# Side-chain preferences of a minibinder against a Rhizobium DUF3861 protein

A lone tryptophan, the only one in the target sequence, marked a largely helical site where hydrophobic side chains mingled with lysines and arginines. The target was a DUF3861 family protein from Rhizobium, or possibly one domain of it, and the binder was an 87-residue miniprotein. Every structure and every effect on binding described here was predicted by computation, not measured.

Target sequence: MSNKYRVILQHIADSGEGSRQGRTLQFDIVGHDDIIDIADIVRTKAIVPDDEASVLAVGMKLLGQVVLKHRKELAFADFWPHFESFLRSVKRSV

Starting binder sequence: MKLTEEQLERIRELAAEIVAEADKSGVGEELAKKLEALVSEVKETGKATAFIEFLYDFEFSAYLDDPGMDPESEVFDEIIDILQEVQ

In silico complex, binder last:
Amino acid sequence: MSNKYRVILQHIADSGEGSRQGRTLQFDIVGHDDIIDIADIVRTKAIVPDDEASVLAVGMKLLGQVVLKHRKELAFADFWPHFESFLRSVKRSV
Amino acid sequence: MKLTEEQLERIRELAAEIVAEADKSGVGEELAKKLEALVSEVKETGKATAFIEFLYDFEFSAYLDDPGMDPESEVFDEIIDILQEVQ
Repeated sequence: MSNKYRVILQHIADSGEGSRQGRTLQFDIVGHDDIIDIADIVRTKAIVPDDEASVLAVGMKLLGQVVLKHRKELAFADFWPHFESFLRSVKRSV
Repeated sequence: MKLTEEQLERIRELAAEIVAEADKSGVGEELAKKLEALVSEVKETGKATAFIEFLYDFEFSAYLDDPGMDPESEVFDEIIDILQEVQ
């Protein structure tokens, strides 16, 4: 079964001006993998500080879903081999 | 709109390569059943959207969290290219 997640980016603070606090960007993602488990995997690998593991995991997931679908398109074709290499580097356990 | 017999055979060849790789992580039988169900759906409905989305999702998970798999993007690309011709 697919996992479905709702991503909500909410502006929670700024320089104390304007009405932008509380604004959100929201979208749903669907995936076979468990994003929370990926964050734990990244944390275990210790390639970043513990408090950055979730940021990296979510970032890789969101970016990766788009990049994989478009990897043969001109804008992404030169980038894909480097992104693939990065994903493999993160995945490498020992 | 419809898979030719040649396209179907090619999809099954490529799917077998993916299943063989998935067997290194112990999930090959489950994957084979899922892939055959997706092939049947395309044959019955002429719609390949679910199959294509499953392939992207499965390939990505193999890069991130399946330590036994070493995905080959060209295999996934070829199946997806065939499926996109059906749509």

The starting binder met the target through helix 3, helix 4 and the loop between them. Each mutant was made from, and compared with, the best design so far, called the incumbent.

## 1. Glutamate 59 to serine

Binder Glu59, in helix 3, rested against target Leu68 and formed a salt bridge with target Arg71. Its mutation to serine was predicted to be harmful, and the starting design remained the incumbent. The mutant could not be placed reliably on the target. Short, neutral serine probably supplied neither contact.

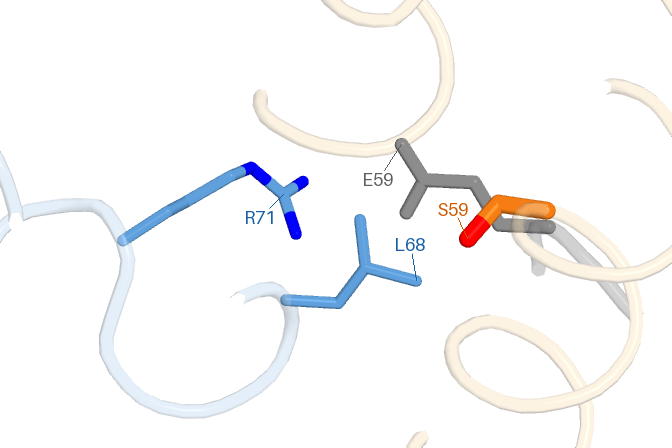
Glutamate 59 (gray) to serine (orange), with target Leu68 and Arg71 in blue. The close-ups each come from a single predicted structure, whose polar contacts are dashed; the description keeps to bonds found in a majority of the models.

## 2. Aspartate 77 to lysine

This mutation reversed the charge of binder Asp77, a helix 4 residue that paired with target Arg71 and lay against target Lys72. It was predicted to be harmful and was dropped. No dependable complex emerged, plausibly because attraction to this basic patch had become repulsion.

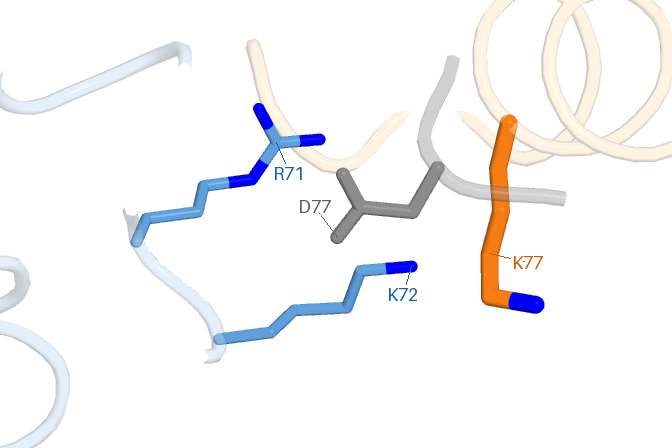
Aspartate 77 to lysine, beside target Arg71 and Lys72.

## 3. Phenylalanine 60 to tryptophan

Binder Phe60, in helix 3, nestled among target Lys61, Gly64, Leu68 and Leu87. Tryptophan was predicted to be harmless but no better, so phenylalanine stayed. The larger ring kept those partners and added target Met60 and Phe83, while binder Tyr63 lost touch with target Arg88. The hollow over Gly64, which has no side chain, apparently had room for either aromatic ring.

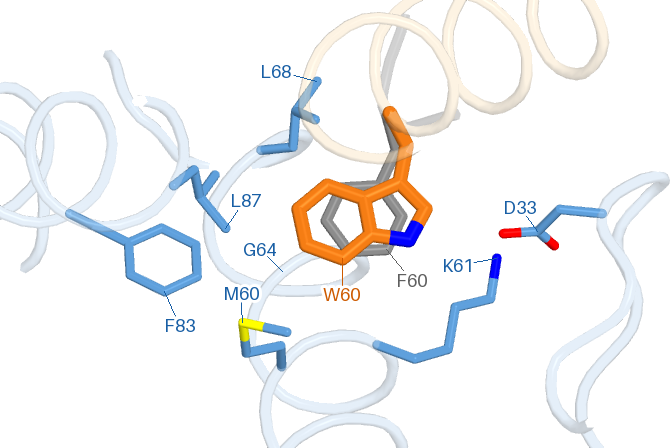
Phenylalanine 60 to tryptophan, among target Met60, Lys61, Gly64, Leu68, Phe83 and Leu87.

## 4. Glutamate 59 to leucine

Leucine replaced binder Glu59, the helix 3 partner of target Leu68 and Arg71. The predicted effect was harmful, and the incumbent stood. The mutant's binding position was uncertain. Leucine might have suited Leu68, but it could not pair with the arginine, a likely reason for the loss.

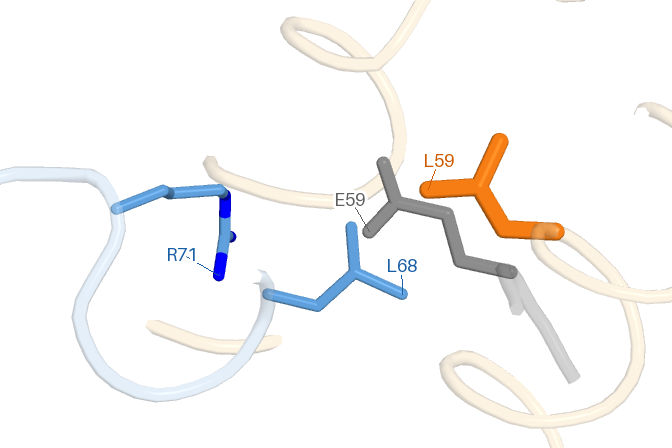
Glutamate 59 to leucine, with target Leu68 and Arg71.

## 5. Glutamate 59 to methionine

The same binder glutamate, with its contacts to target Leu68 and Arg71, became methionine. This mutation was also predicted to be harmful and was discarded. Modelling gave no trustworthy arrangement of the two proteins. Methionine is long and flexible, so reach without a negative charge seemed insufficient.

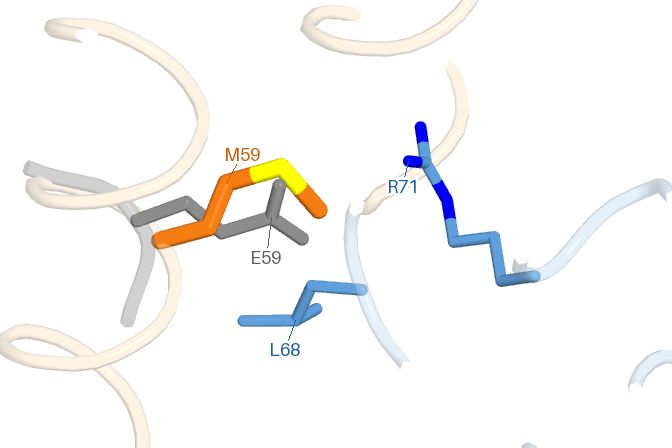
Glutamate 59 to methionine, near target Leu68 and Arg71.

## 6. Leucine 64 to valine

Binder Leu64, at the end of helix 3, touched target Ile38, Met60 and Leu87. Shortening it to valine was predicted to be harmless, though it did not displace the incumbent. Valine only grazed target Asp33, Ile38, Ile41 and Leu87, while binder Ser61 gained a hydrogen bond to Asp33. That bond may have offset the looser packing.

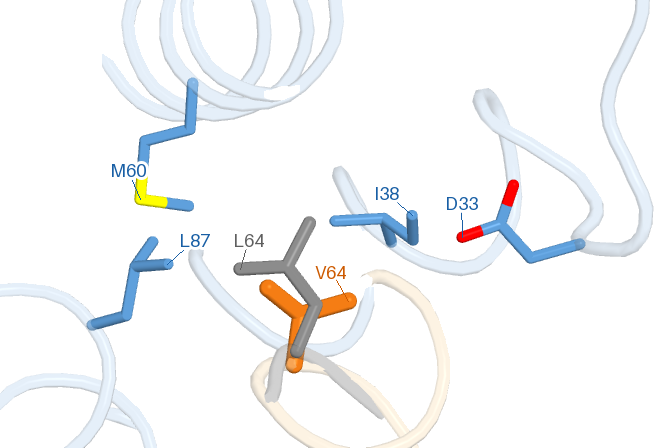
Leucine 64 to valine, with target Asp33, Ile38, Met60 and Leu87.

## 7. Aspartate 66 to leucine

Asp66, in the binder's loop, made a backbone hydrogen bond to target Lys91. Leucine there was predicted to be helpful, and this mutant became the incumbent. The backbone bond persisted and nothing new formed, so the contacts did not explain the gain. Removing one charge from an acidic loop might have steadied its shape.

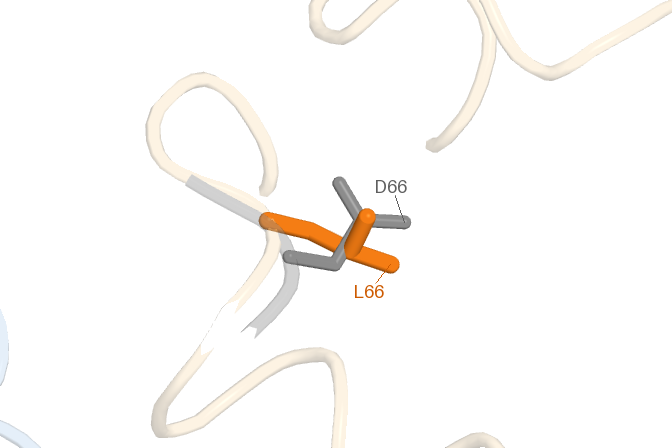
Aspartate 66 to leucine, with no target residue near enough to draw.

## 8. Tyrosine 63 to arginine

Binder Tyr63, in helix 3, lay across target Trp80, Glu84, Leu87 and Arg88 and hydrogen-bonded to Glu84. The prediction for arginine was harmless, without gain, and tyrosine was retained. Arginine still reached Trp80, Glu84 and Leu87 and formed a salt bridge with Glu84, but it approached the like charges of target Arg71 and Arg88. Binder Leu64 also parted from target Leu87, and binder Pro71 lost its backbone bond to Arg88. Gains and losses probably cancelled.

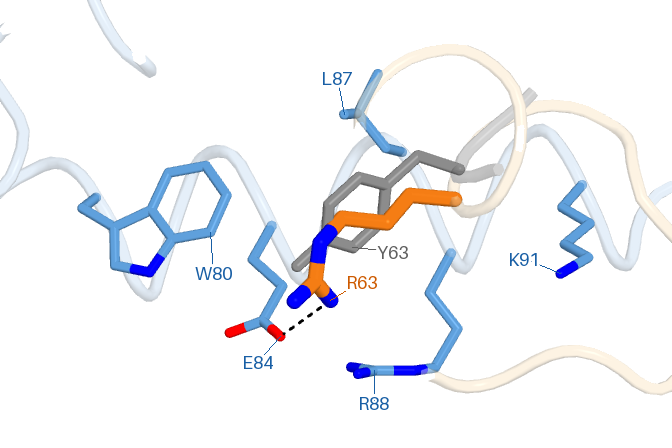
Tyrosine 63 to arginine, with target Trp80, Glu84, Leu87, Arg88 and Lys91.

## 9. Aspartate 77 to tyrosine

Tyrosine took the place of binder Asp77, which engaged target Arg71 and Lys72 from helix 4. Predicted to be harmful, the mutation was not kept. Tyrosine leaned on Lys72 and hydrogen-bonded to it, but the salt bridge to Arg71 vanished. Binder Glu59 also lost contact with target Leu68, and binder Ser73 lost its backbone bond to Arg71. Together with the lysine mutant, this suggested a need for negative charge here.

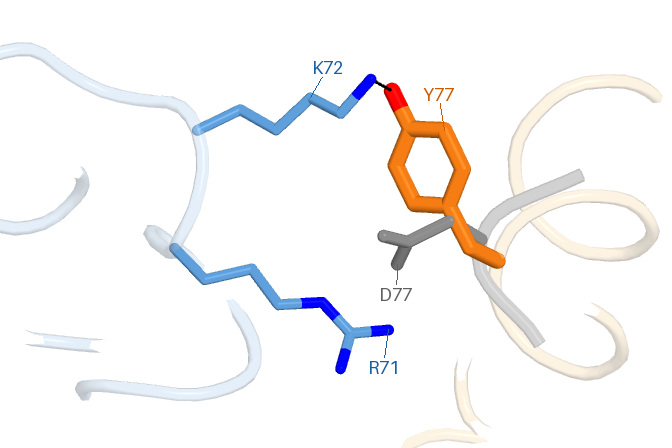
Aspartate 77 to tyrosine, beside target Arg71 and Lys72.

## 10. Glutamate 59 to aspartate

This mutation kept the charge of binder Glu59 but removed one methylene from the side chain that met target Leu68 and Arg71. It was predicted to be very harmful, leaving the incumbent in place. No reliable binding geometry was found. The four substitutions at this position implied that both the length and the charge of glutamate mattered.

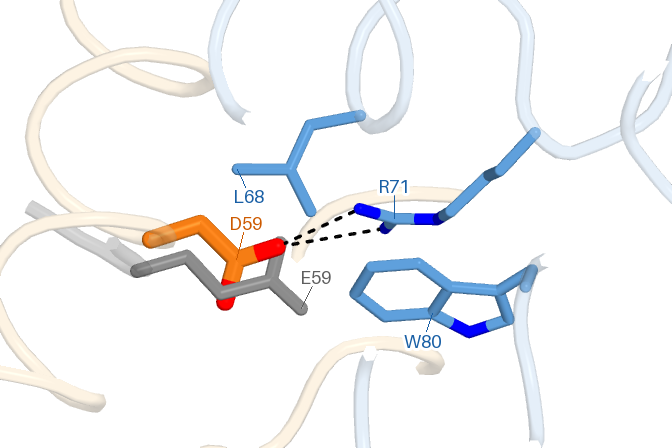
Glutamate 59 to aspartate, with target Leu68, Arg71 and Trp80.

## 11. Tyrosine 63 to valine

Binder Tyr63, which spanned target Trp80, Glu84, Leu87 and Arg88, became valine. A strongly harmful effect was predicted, and the mutant was set aside. Its placement on the target was unresolved. Unlike tyrosine or arginine, valine was probably too short to cover this surface, and it had no polar group for Glu84.

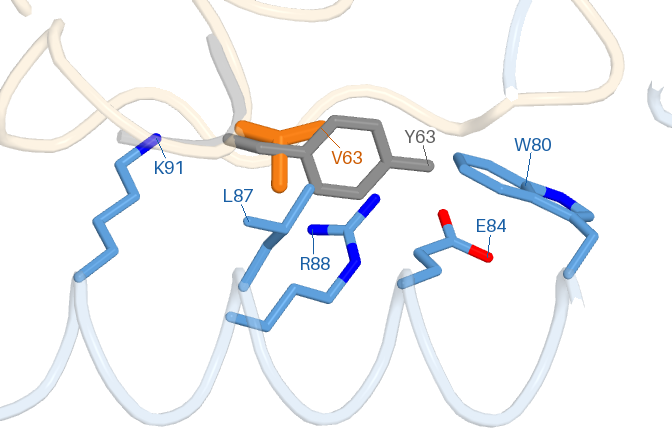
Tyrosine 63 to valine, near target Trp80, Glu84, Leu87, Arg88 and Lys91.

## 12. Aspartate 57 to valine

Binder Asp57, in helix 3, sat against target Gly31 and His32 and hydrogen-bonded to the backbone of His32. Valine was predicted to be very harmful, so aspartate stayed. The complex could not be modelled with confidence. A valine side chain cannot form hydrogen bonds and may have left the target backbone without a partner.

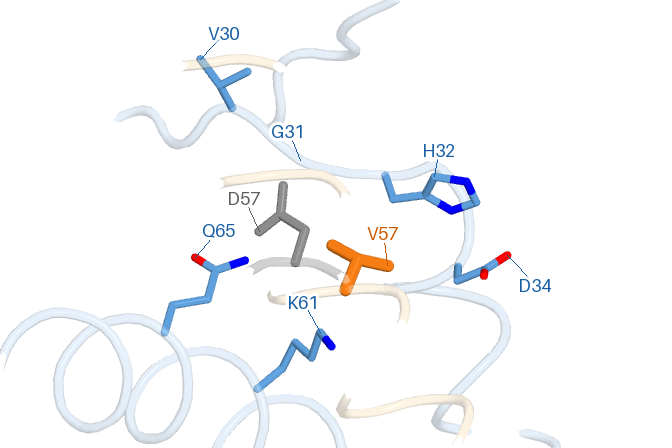
Aspartate 57 to valine, with target Val30, Gly31, His32, Asp34, Lys61 and Gln65.

## 13. Aspartate 65 to tyrosine

Asp65, in the binder's loop, only brushed target Ile41 in the incumbent. Its mutation to tyrosine was predicted to be helpful and was carried forward alongside Leu66. The ring settled against target Ile38 and Ile41, and the residue hydrogen-bonded to target Asp33. Binder Leu64 lost contact with target Leu87, and binder Ser73 its backbone bond to target Arg71. Covering two isoleucines and removing an acid from the vicinity of Asp33 likely outweighed those losses.

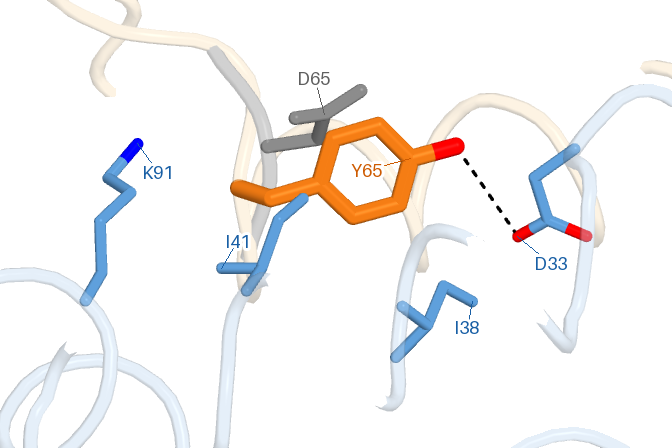
Aspartate 65 to tyrosine, with target Asp33, Ile38, Ile41 and Lys91.

## 14. Aspartate 57 to histidine

In the new incumbent, binder Asp57 touched target Gly31, hydrogen-bonded to the backbone and side chain of target His32, and paired with target Lys61, although it lay near target Asp33. Histidine was predicted to be severely harmful and was not adopted. No convincing bound arrangement resulted. Like valine, histidine presumably could not replace a compact carboxylate in this polar network.

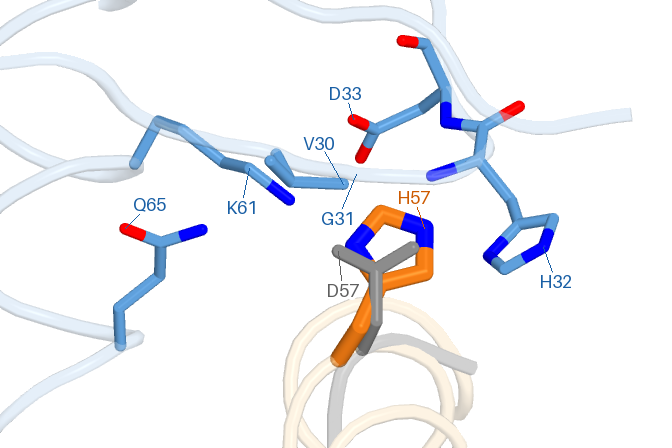
Aspartate 57 to histidine, overlaid on the incumbent's pose, with target Val30, Gly31, His32, Asp33, Lys61 and Gln65.

## 15. Isoleucine 80 to valine

Binder Ile80, in helix 4, had no consistent contact with the target. Trimming it to valine was predicted to be helpful, and Val80 joined Tyr65 and Leu66 in the incumbent. Valine had no lasting target contact either, so the interface offered no explanation. A small adjustment in the binder's own packing was one possibility.

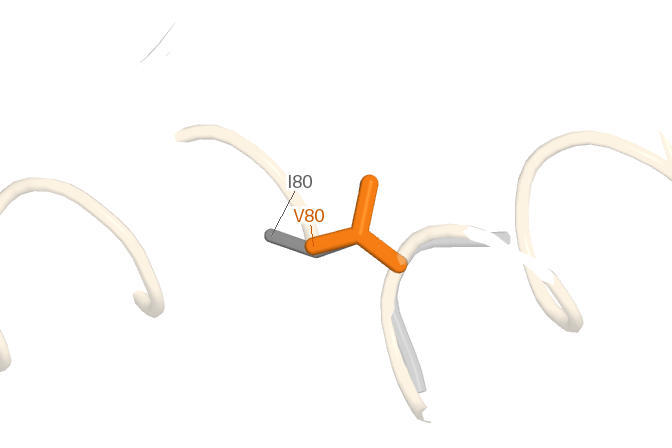
Isoleucine 80 to valine, with no target residue close enough to show.

## 16. Phenylalanine 60 to isoleucine

Binder Phe60 now rested among target Met60, Lys61, Gly64 and Leu87. Exchanging it for isoleucine was predicted to be highly harmful, and the incumbent held. Isoleucine touched only target Gly64 and Leu68. Nearby, binder Ser61 met target Asp33, binder Leu64 traded target Val90 for Ile38 and Lys61, and binder Tyr65 lost its hydrogen bond to Asp33. Since tryptophan had been tolerated, the hollow seemed to need a large aromatic ring.

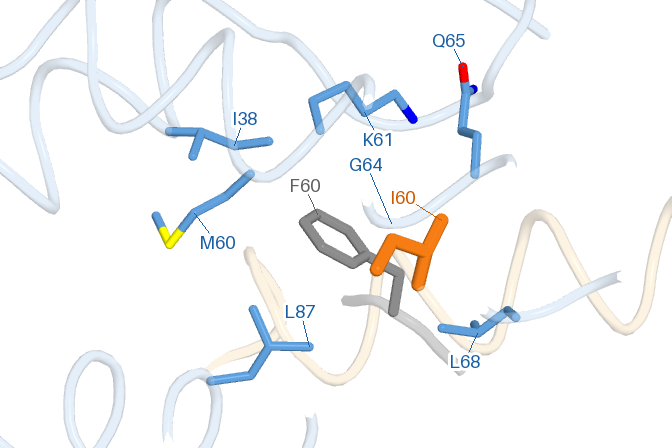
Phenylalanine 60 to isoleucine, among target Met60, Lys61, Gly64, Leu68 and Leu87.

## The final design and what the target favored

The best design overall was mutant 15, which combined aspartate 65 to tyrosine, aspartate 66 to leucine and isoleucine 80 to valine. It ranked far above the starting binder, and its interface was predicted with confidence.

Final binder sequence: MKLTEEQLERIRELAAEIVAEADKSGVGEELAKKLEALVSEVKETGKATAFIEFLYDFEFSAYLYLPGMDPESEVFDEIVDILQEVQ

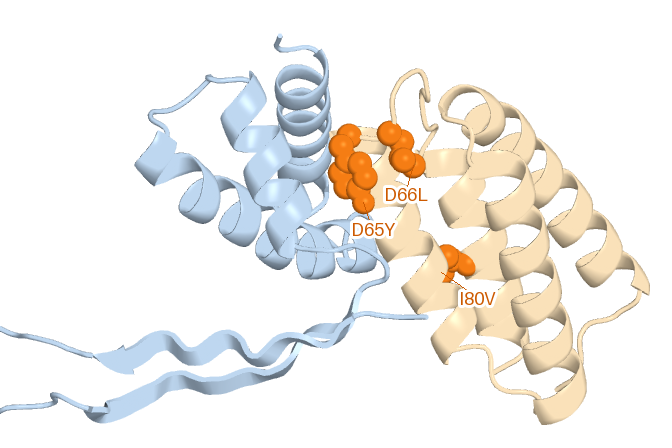
The final complex, with the target pale blue, the binder pale orange and the side chains that differ from the start as orange spheres.

The predictions favored large side chains over the target's hydrophobic surface. These were an aromatic ring at binder position 60 above target Gly64, a long hydrogen-bonding residue at 63 across target Trp80 and Glu84, and tyrosine at 65 against target Ile38 and Ile41. Around them, the predictions favored precisely placed acids on the binder: Asp57 for target His32 and Lys61, and Glu59 and Asp77 for target Arg71. Binder position 64 accepted leucine or valine, while Leu66 and Val80 were preferred for reasons the contacts did not reveal.

The changes to avoid, by these predictions, were removing the negative charge at binder position 57, 59 or 77, shortening the acid at 59, and placing a smaller, branched side chain at 60 or 63.